Designing a minibinder for L-2,4-diaminobutyric acid acetyltransferase

The target is L-2,4-diaminobutyric acid acetyltransferase from Mycobacteriales.

Target sequence: MRPDNESAIPSTVPDTVHTAETPSRRAETGPLTELRSPGISDGVRMWEIARDSRVLDLNSSYAYVLWCRDFAATSIVAEVDGRVGGFATAFVRPRVPDTLFLWQIAVDEQLRGQRLAAAMLNELLDRVADRGITRLETTISPDNPASQALFTGVARHRGVPITRQPLFTAEDFPPGHEPEELYTVGAPRA

Starting binder: MTEEDRKQFVADFLEKFDKLSPADREQTLSILKALFKQQGIDTSDVDFSNPSPEDQQKMGEKLFQVLAMGDPLAIDAIYDLMDYMAQ

In silico complex, binder last:
Amino acid sequence: MRPDNESAIPSTVPDTVHTAETPSRRAETGPLTELRSPGISDGVRMWEIARDSRVLDLNSSYAYVLWCRDFAATSIVAEVDGRVGGFATAFVRPRVPDTLFLWQIAVDEQLRGQRLAAAMLNELLDRVADRGITRLETTISPDNPASQALFTGVARHRGVPITRQPLFTAEDFPPGHEPEELYTVGAPRA
Amino acid sequence: MTEEDRKQFVADFLEKFDKLSPADREQTLSILKALFKQQGIDTSDVDFSNPSPEDQQKMGEKLFQVLAMGDPLAIDAIYDLMDYMAQ
């Protein structure tokens, strides 16, 4: 195993300068739940949750591990009694810096029914508000009412509008994939 | 959730639904219809575009069924809709 500044180059900057971590937060009710940024070691567990979901497209385990390195500040996990039981992966749209795009959100099957997805989304949006992010986008297929309800409820809780429009058609995917509609939480911008 | 809890929840849900604006009502109906279909509950006996009081009673019965089936994902969705309507 290499030490933190594993580069052979003497001028390597300490890793703490390159990784900004947001303080963890606990939910005030229910089991011991901590809402925090993911770390690299969370990636495999996030992959397992996505694999076991009913509706998510599964990506390679590499994708989740890499996400935890490069997009931790705009993502969140729910750690329940010491074990990650939910996650949301998101990034700031490169050409639309006030907009967070939520790629996937999932809760472990045994932890569903506890409103963890809503808790994660609200905490994530609170954490990124000071970065000038005022809008959340995601895509949801028409056959996923649970996600539709989730984002609709979050929009109302936060006192902002939600809109829906076409984005990706079924023909943009291999056969058998549903279309993905763009949901936007927050006021429209040009 | 007991049978009595489900009945009270459905009554509360329908009360809030009845007070929704036209836009919020349309949004809620769209999600409810998709949820009932996903749960395998027949939706053909309800006019989701303009539900009558009789249609709302049928929607309440279907909602009771979803709660009784106990799918945690569907229950979370119903709670999210309740939050939406409470504002």

All structures and binding outcomes here are computational predictions, and none has been measured.

The first step swaps two binder residues, Q38->H/L73->N, and computed binding is essentially unaltered. On helix 2, histidine rests against the target's P145 just as glutamine does. On helix 4, asparagine trades leucine's contact with target A146 for a faint brush with A146 and R112, and the binder shifts on the surface. The starting design remains the parent, the best design so far and the base for the next swaps.

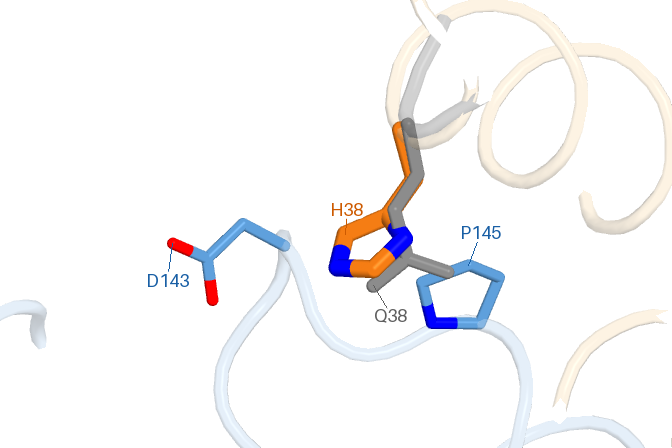
Q38->H near target D143 and P145, with the old side chain in gray, the new one in orange and target residues in blue. Only one of the repeated predictions is pictured each time, with dashes for its possible hydrogen bonds; only those that persist from model to model count as bonds in the text.

Against the parent, I31->Y/L73->F likely loses on binding by a wide margin. In the parent, I31 of helix 2 lies against target Q148, A149 and T152, while L73 covers target A146. The variant cannot be placed reliably, so there are no new contacts to inspect. The larger aromatic side chains may crowd the target helix, but neither can be singled out. Both swaps are dropped.

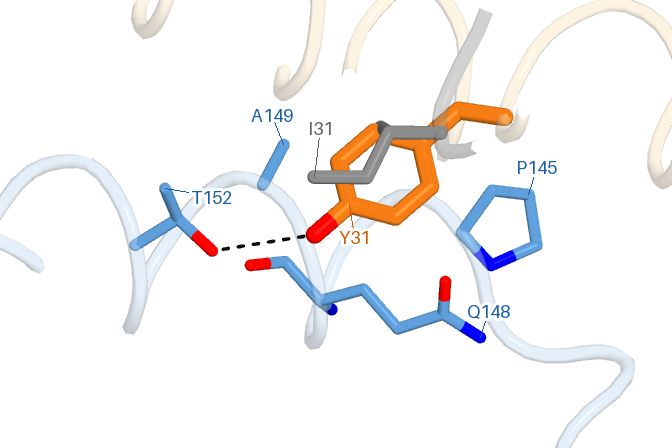
The site of I31->Y, with target P145, Q148, A149 and T152.

The Q27->L/Y79->L pair boosts predicted affinity. On helix 2, leucine gives up glutamine's hydrogen bond to target T152 but still touches that residue and also reaches R164. On helix 4, L79 leans on target R115 as the tyrosine does. The binder resettles: its S30 gains a hydrogen bond to target R164, and its I31 exchanges target T152 for P145. The benefit may come from this new seating, though the swaps are not tested apart. This variant becomes the parent.

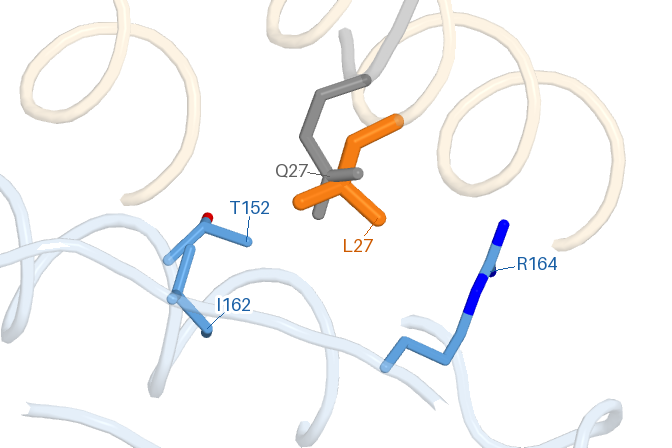
Q27->L beside target T152, I162 and R164.

Built from that parent, L73->E is modelled as the stronger binder. Glutamate keeps the contact with target A146 and adds a salt bridge to target R112, while the binder's Q87 slips off target R156. Since this is a lone swap, the credit is clear. A plausible reason is that glutamate offers both a short carbon stretch for the alanine and a negative charge for an arginine-rich patch. E73 is carried forward.

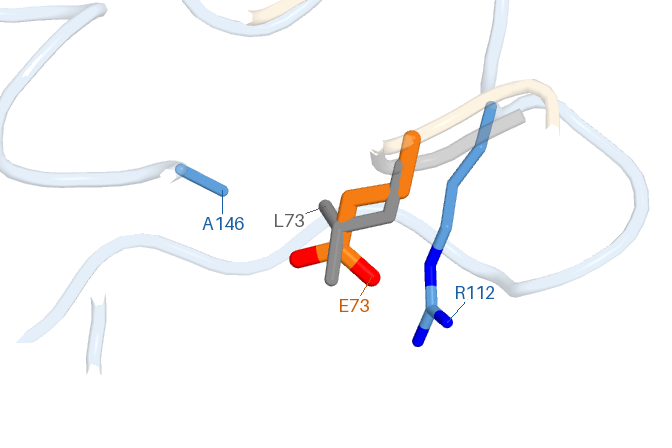
L73->E with target R112 and A146.

If I31->L/Y84->F is engineered into this binder, the target is expected to find it a much looser partner. L31 touches the same target residues as isoleucine: P145, Q148 and A149. In the binder's tail, F84 retains target T152 and R156, including a backbone hydrogen bond to the latter, but loses I162, and the binder shifts. The missing hydroxyl or leucine's different branching could matter, yet such modest contact changes hardly explain so large a drop. The parent stays.

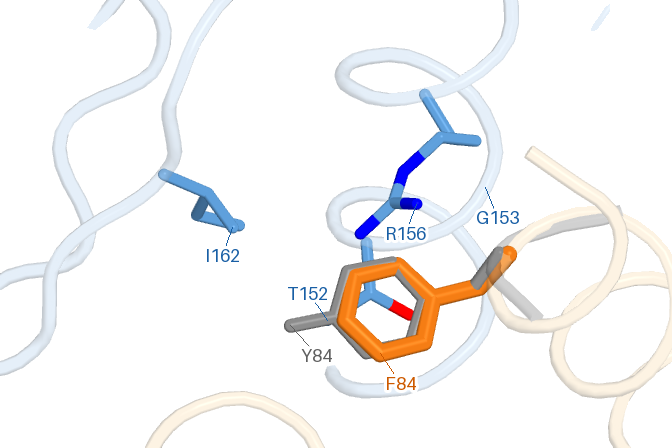
Y84->F among target T152, G153, R156 and I162.

For D76->L/Y84->N, computed binding is far weaker. The parent's D76, on helix 4, hydrogen bonds to the backbone of target G113 and nestles against G113 and R115, while its Y84 spans target T152, R156 and I162. No trustworthy bound arrangement emerges for the variant. Leucine's side chain cannot hydrogen bond and asparagine lacks tyrosine's broad ring, so both footholds may suffer. Neither swap is kept.

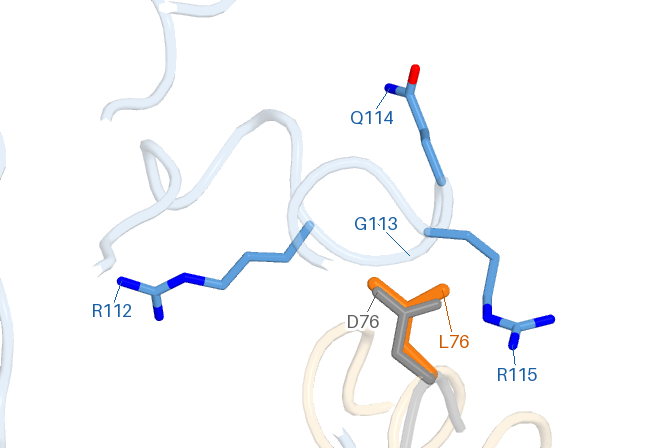
D76->L, with the variant laid onto the parent's pose, near target R112, G113, Q114 and R115.

Set against the parent, A77->L/Y84->S is predicted to lose heavily on binding. On helix 4, leucine extends alanine's contact with target A146 to P145 and A149. Meanwhile, binder I31 and L35 lose target P145, and binder L81 loses target A149, which suggests that the larger side chain displaces its own neighbors. Of the tyrosine's target partners, S84 keeps only T152. Either change could be costly, and the parent stands.

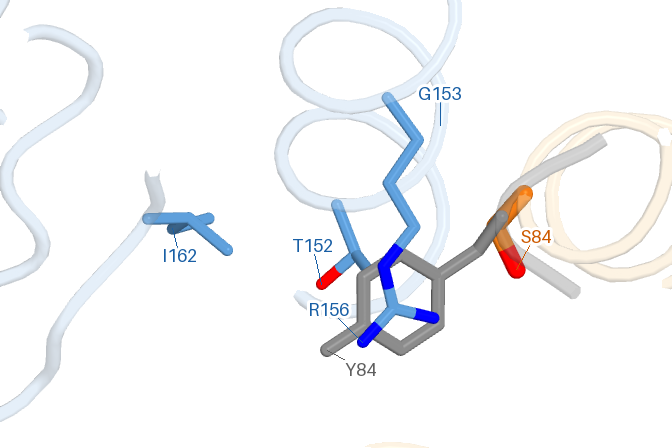
Y84->S with target T152, G153, R156 and I162.

The E73->F/D76->E pair sharply compromises predicted affinity. Phenylalanine still touches target R112 and A146 but cannot form the salt bridge. E76 keeps the aspartate's contacts and adds a hydrogen bond to the backbone of target R115, and binder Q87 returns to target R156. The lost charge at position 73 is a natural suspect, given the earlier gain from glutamate, although the longer acid at 76 may also fit less comfortably. Both are discarded.

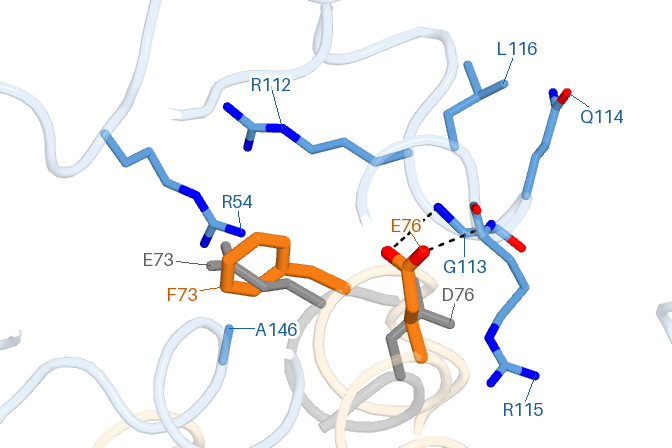
E73->F/D76->E with target R54, R112, G113, R115 and A146.

The L27->Q/D80->N variant comes out as a much weaker binder in the prediction. Glutamine recovers its hydrogen bond to target T152, but both it and binder S30 lose touch with target R164. On helix 4, N80 sits against target A149 and L150 as aspartate does, yet the neutral amide forfeits the salt bridge to target R115. The step undoes part of an earlier gain and removes a charge, so the cost may be shared. The parent is unchanged.

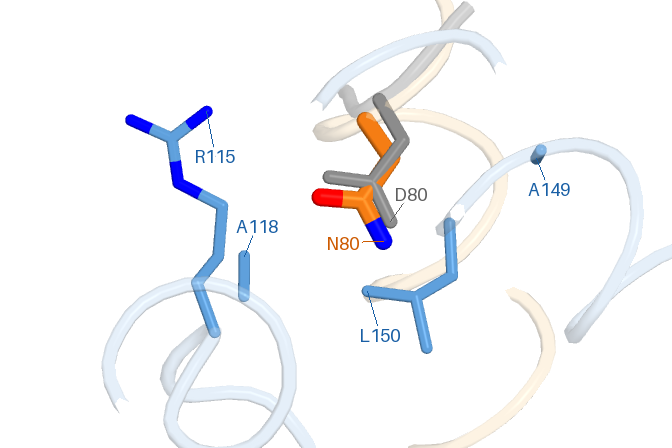
D80->N near target R115, A118, A149 and L150.

With K16->F/M85->F engineered in, the target is predicted to find the binder a tighter partner. On helix 1, lysine has no lasting target contact, whereas phenylalanine lies against target R156. An aromatic ring suits arginine's flat, charged end, which may explain the gain. Position 85, in the tail, stays off the target, though an indirect contribution is possible.

The surroundings adjust too. Target R156 trades a salt bridge with binder D24 for a hydrogen bond with binder T28, and binder D76 adds hydrogen bonds to the target backbone at Q114 and R115. Binder I31 and D80 let go of target P145 and A149, respectively. Both swaps enter the parent.

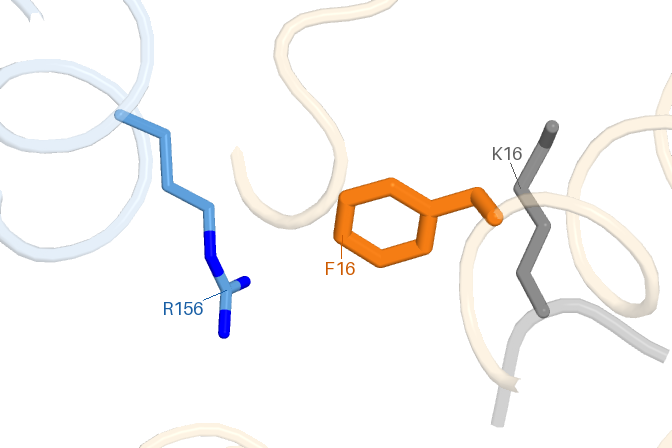
K16->F beside target R156.

For D80->E alone, computed binding is weaker. Glutamate has the same charge but is one carbon longer. It touches target A118 and L150 and misses the salt bridge to R115. Nearby, binder D76 loses its bond to target Q114, and binder A77 lifts off target A146. This site appears to need the charge at a particular reach, and D80 stays.

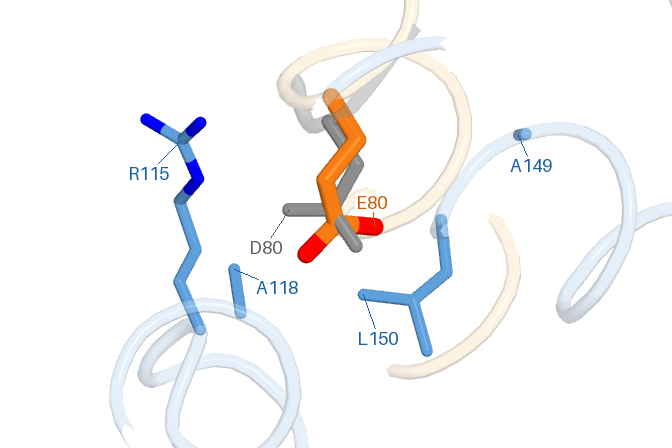
D80->E with target R115, A118, A149 and L150.

Compared with the parent, A77->Q/L79->F likely loses on binding. Q77 still meets target A146, and F79 still meets target R115, though without the backbone hydrogen bond that L79 makes in the current parent. Binder E73 regains a salt bridge to target R112 that has lapsed in the parent, but leaves A146. Binder L35 and D76 also sit less closely against target P145 and R115, respectively. Added bulk may unsettle helix 4, and the pair is dropped.

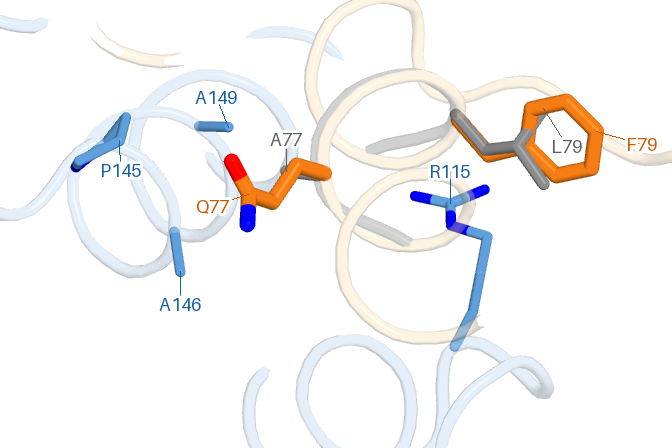
A77->Q/L79->F near target R115, P145, A146 and A149.

The S30->T/D80->Q pair severely reduces modelled affinity. On helix 2, serine's hydrogen bond to target R164 gives way to threonine's glancing contact with target Q148 and R164. Q80 touches target A149 instead of L150 and has no salt bridge to R115. Binder L27 and P72 lose target R164 and R112, respectively, and binder D76 loses its bond to target G113. Binder E73 pairs with target R112 again, apparently without making up the difference. The parent holds.

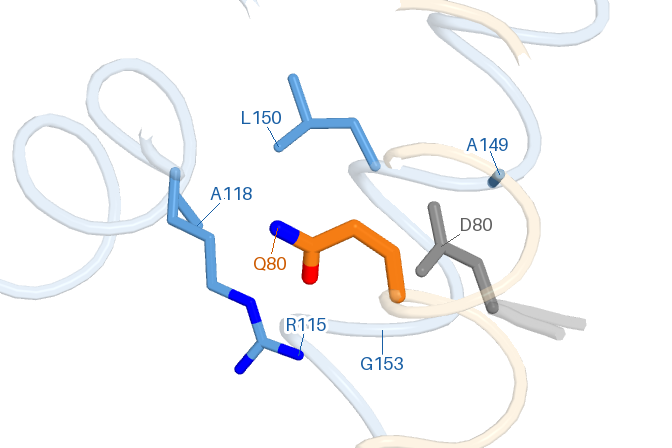
D80->Q among target R115, A118, A149, L150 and G153.

Built from the same parent, I31->F/F85->R is predicted to be neither clearly stronger nor weaker. F31 keeps target A149 and trades Q148 and T152 for P145, while position 85 remains out of steady contact. Binder L27, T28 and A77 lose their links to target T152, R156 and A146, respectively, at no evident net cost. So a ring can be tolerated at position 31, at least in this pairing, but the parent is retained.

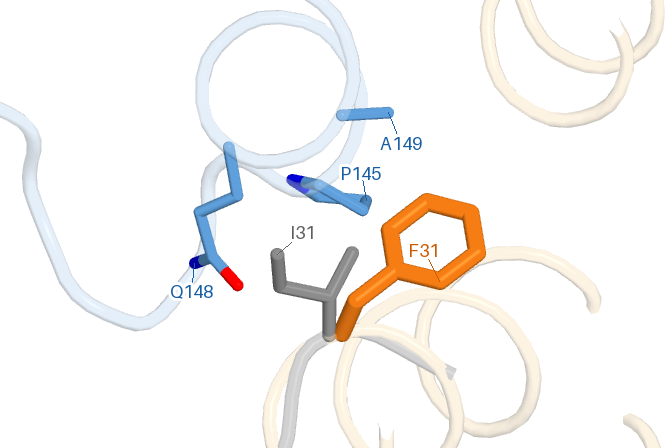
I31->F, with the old binder laid onto the new pose, near target P145, Q148 and A149.

If L32->I/V66->I goes into the binder, the target is expected to find it a tighter partner. These positions, on helices 2 and 3, make no sustained target contact before or after. The only interface changes are losses, of binder L27 resting on target T152 and binder D76 on target R115, so the contacts do not explain the gain. A better fit within the binder is one possibility. Both swaps are carried forward.

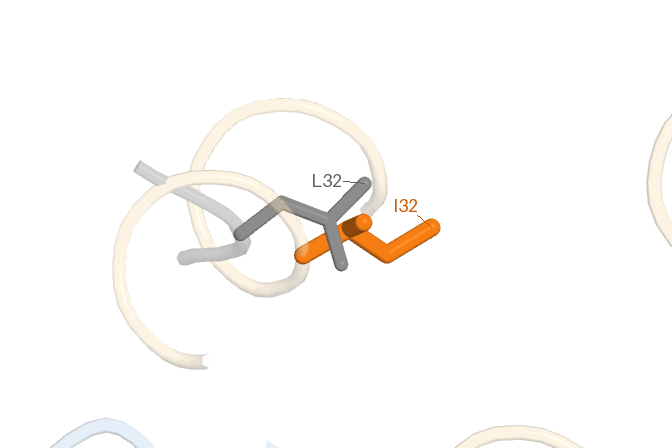
L32->I, with no target residue close enough to draw.

For F16->M/D80->Y, computed binding is far weaker. Methionine gives up the ring's contact with target R156. Tyrosine spreads across target R115, A118, A149 and L150 but cannot replace aspartate's salt bridge. The binder shifts, bringing its D24 and Y84 back to target R156 while its I31, P72 and D76 shed contacts. Wider coverage at position 80 seems a poor trade for the lost interactions, though the two swaps cannot be separated. Neither is kept.

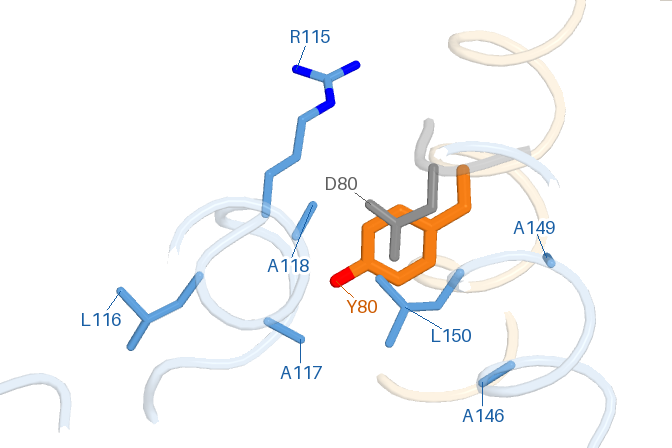
D80->Y with target R115, A118, A149 and L150.

The best design overall carries K16->F/Q27->L/L32->I/V66->I/L73->E/Y79->L/M85->F. It is predicted to bind far better than the start, and its interface is modelled with confidence.

Final binder: MTEEDRKQFVADFLEFFDKLSPADRELTLSIIKALFKQQGIDTSDVDFSNPSPEDQQKMGEKLFQILAMGDPEAIDAILDLMDYFAQ

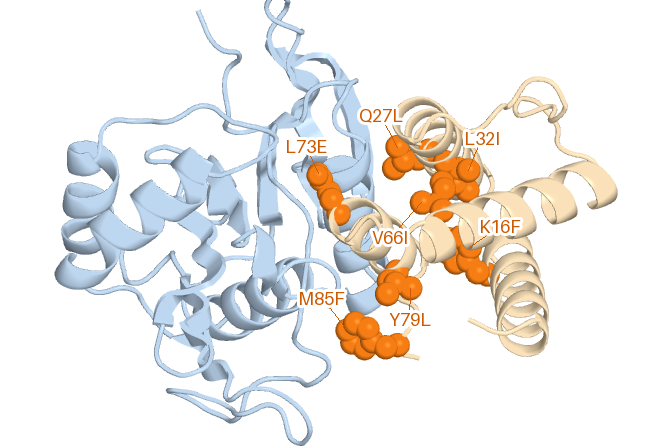
The final complex, with the target in pale blue, the binder in pale orange and side chains that differ from the start as orange spheres.

The predictions favor a binder that meets this target's arginines with well-placed acids. Binder E73 pairs with target R54 in the final model, having earlier paired with R112. Binder D80 and D83 hold target R115, and binder D76 grips the target backbone from G113 to R115. Single swaps give the firmest evidence: glutamate beats leucine at 73, and aspartate beats glutamate at 80.

Around those charges, the models favor compact nonpolar side chains, with binder I31, A34, L35, A77 and L81 lining the target helix from P145 to T152, and binder L79 beside target R115. Target R156 takes an aromatic ring at binder position 16 and a hydrogen bond from binder T28, while target R164 takes binder L27 and S30. Isoleucines at 32 and 66 help as a pair, without direct contact.

Above all, the predictions argue against lengthening or neutralizing D80. More tentatively, since the evidence comes from paired swaps, they discourage phenylalanine at 73, extra bulk at 77, and replacing D76 or Y84, even though Y84 has no steady target contact in the final model.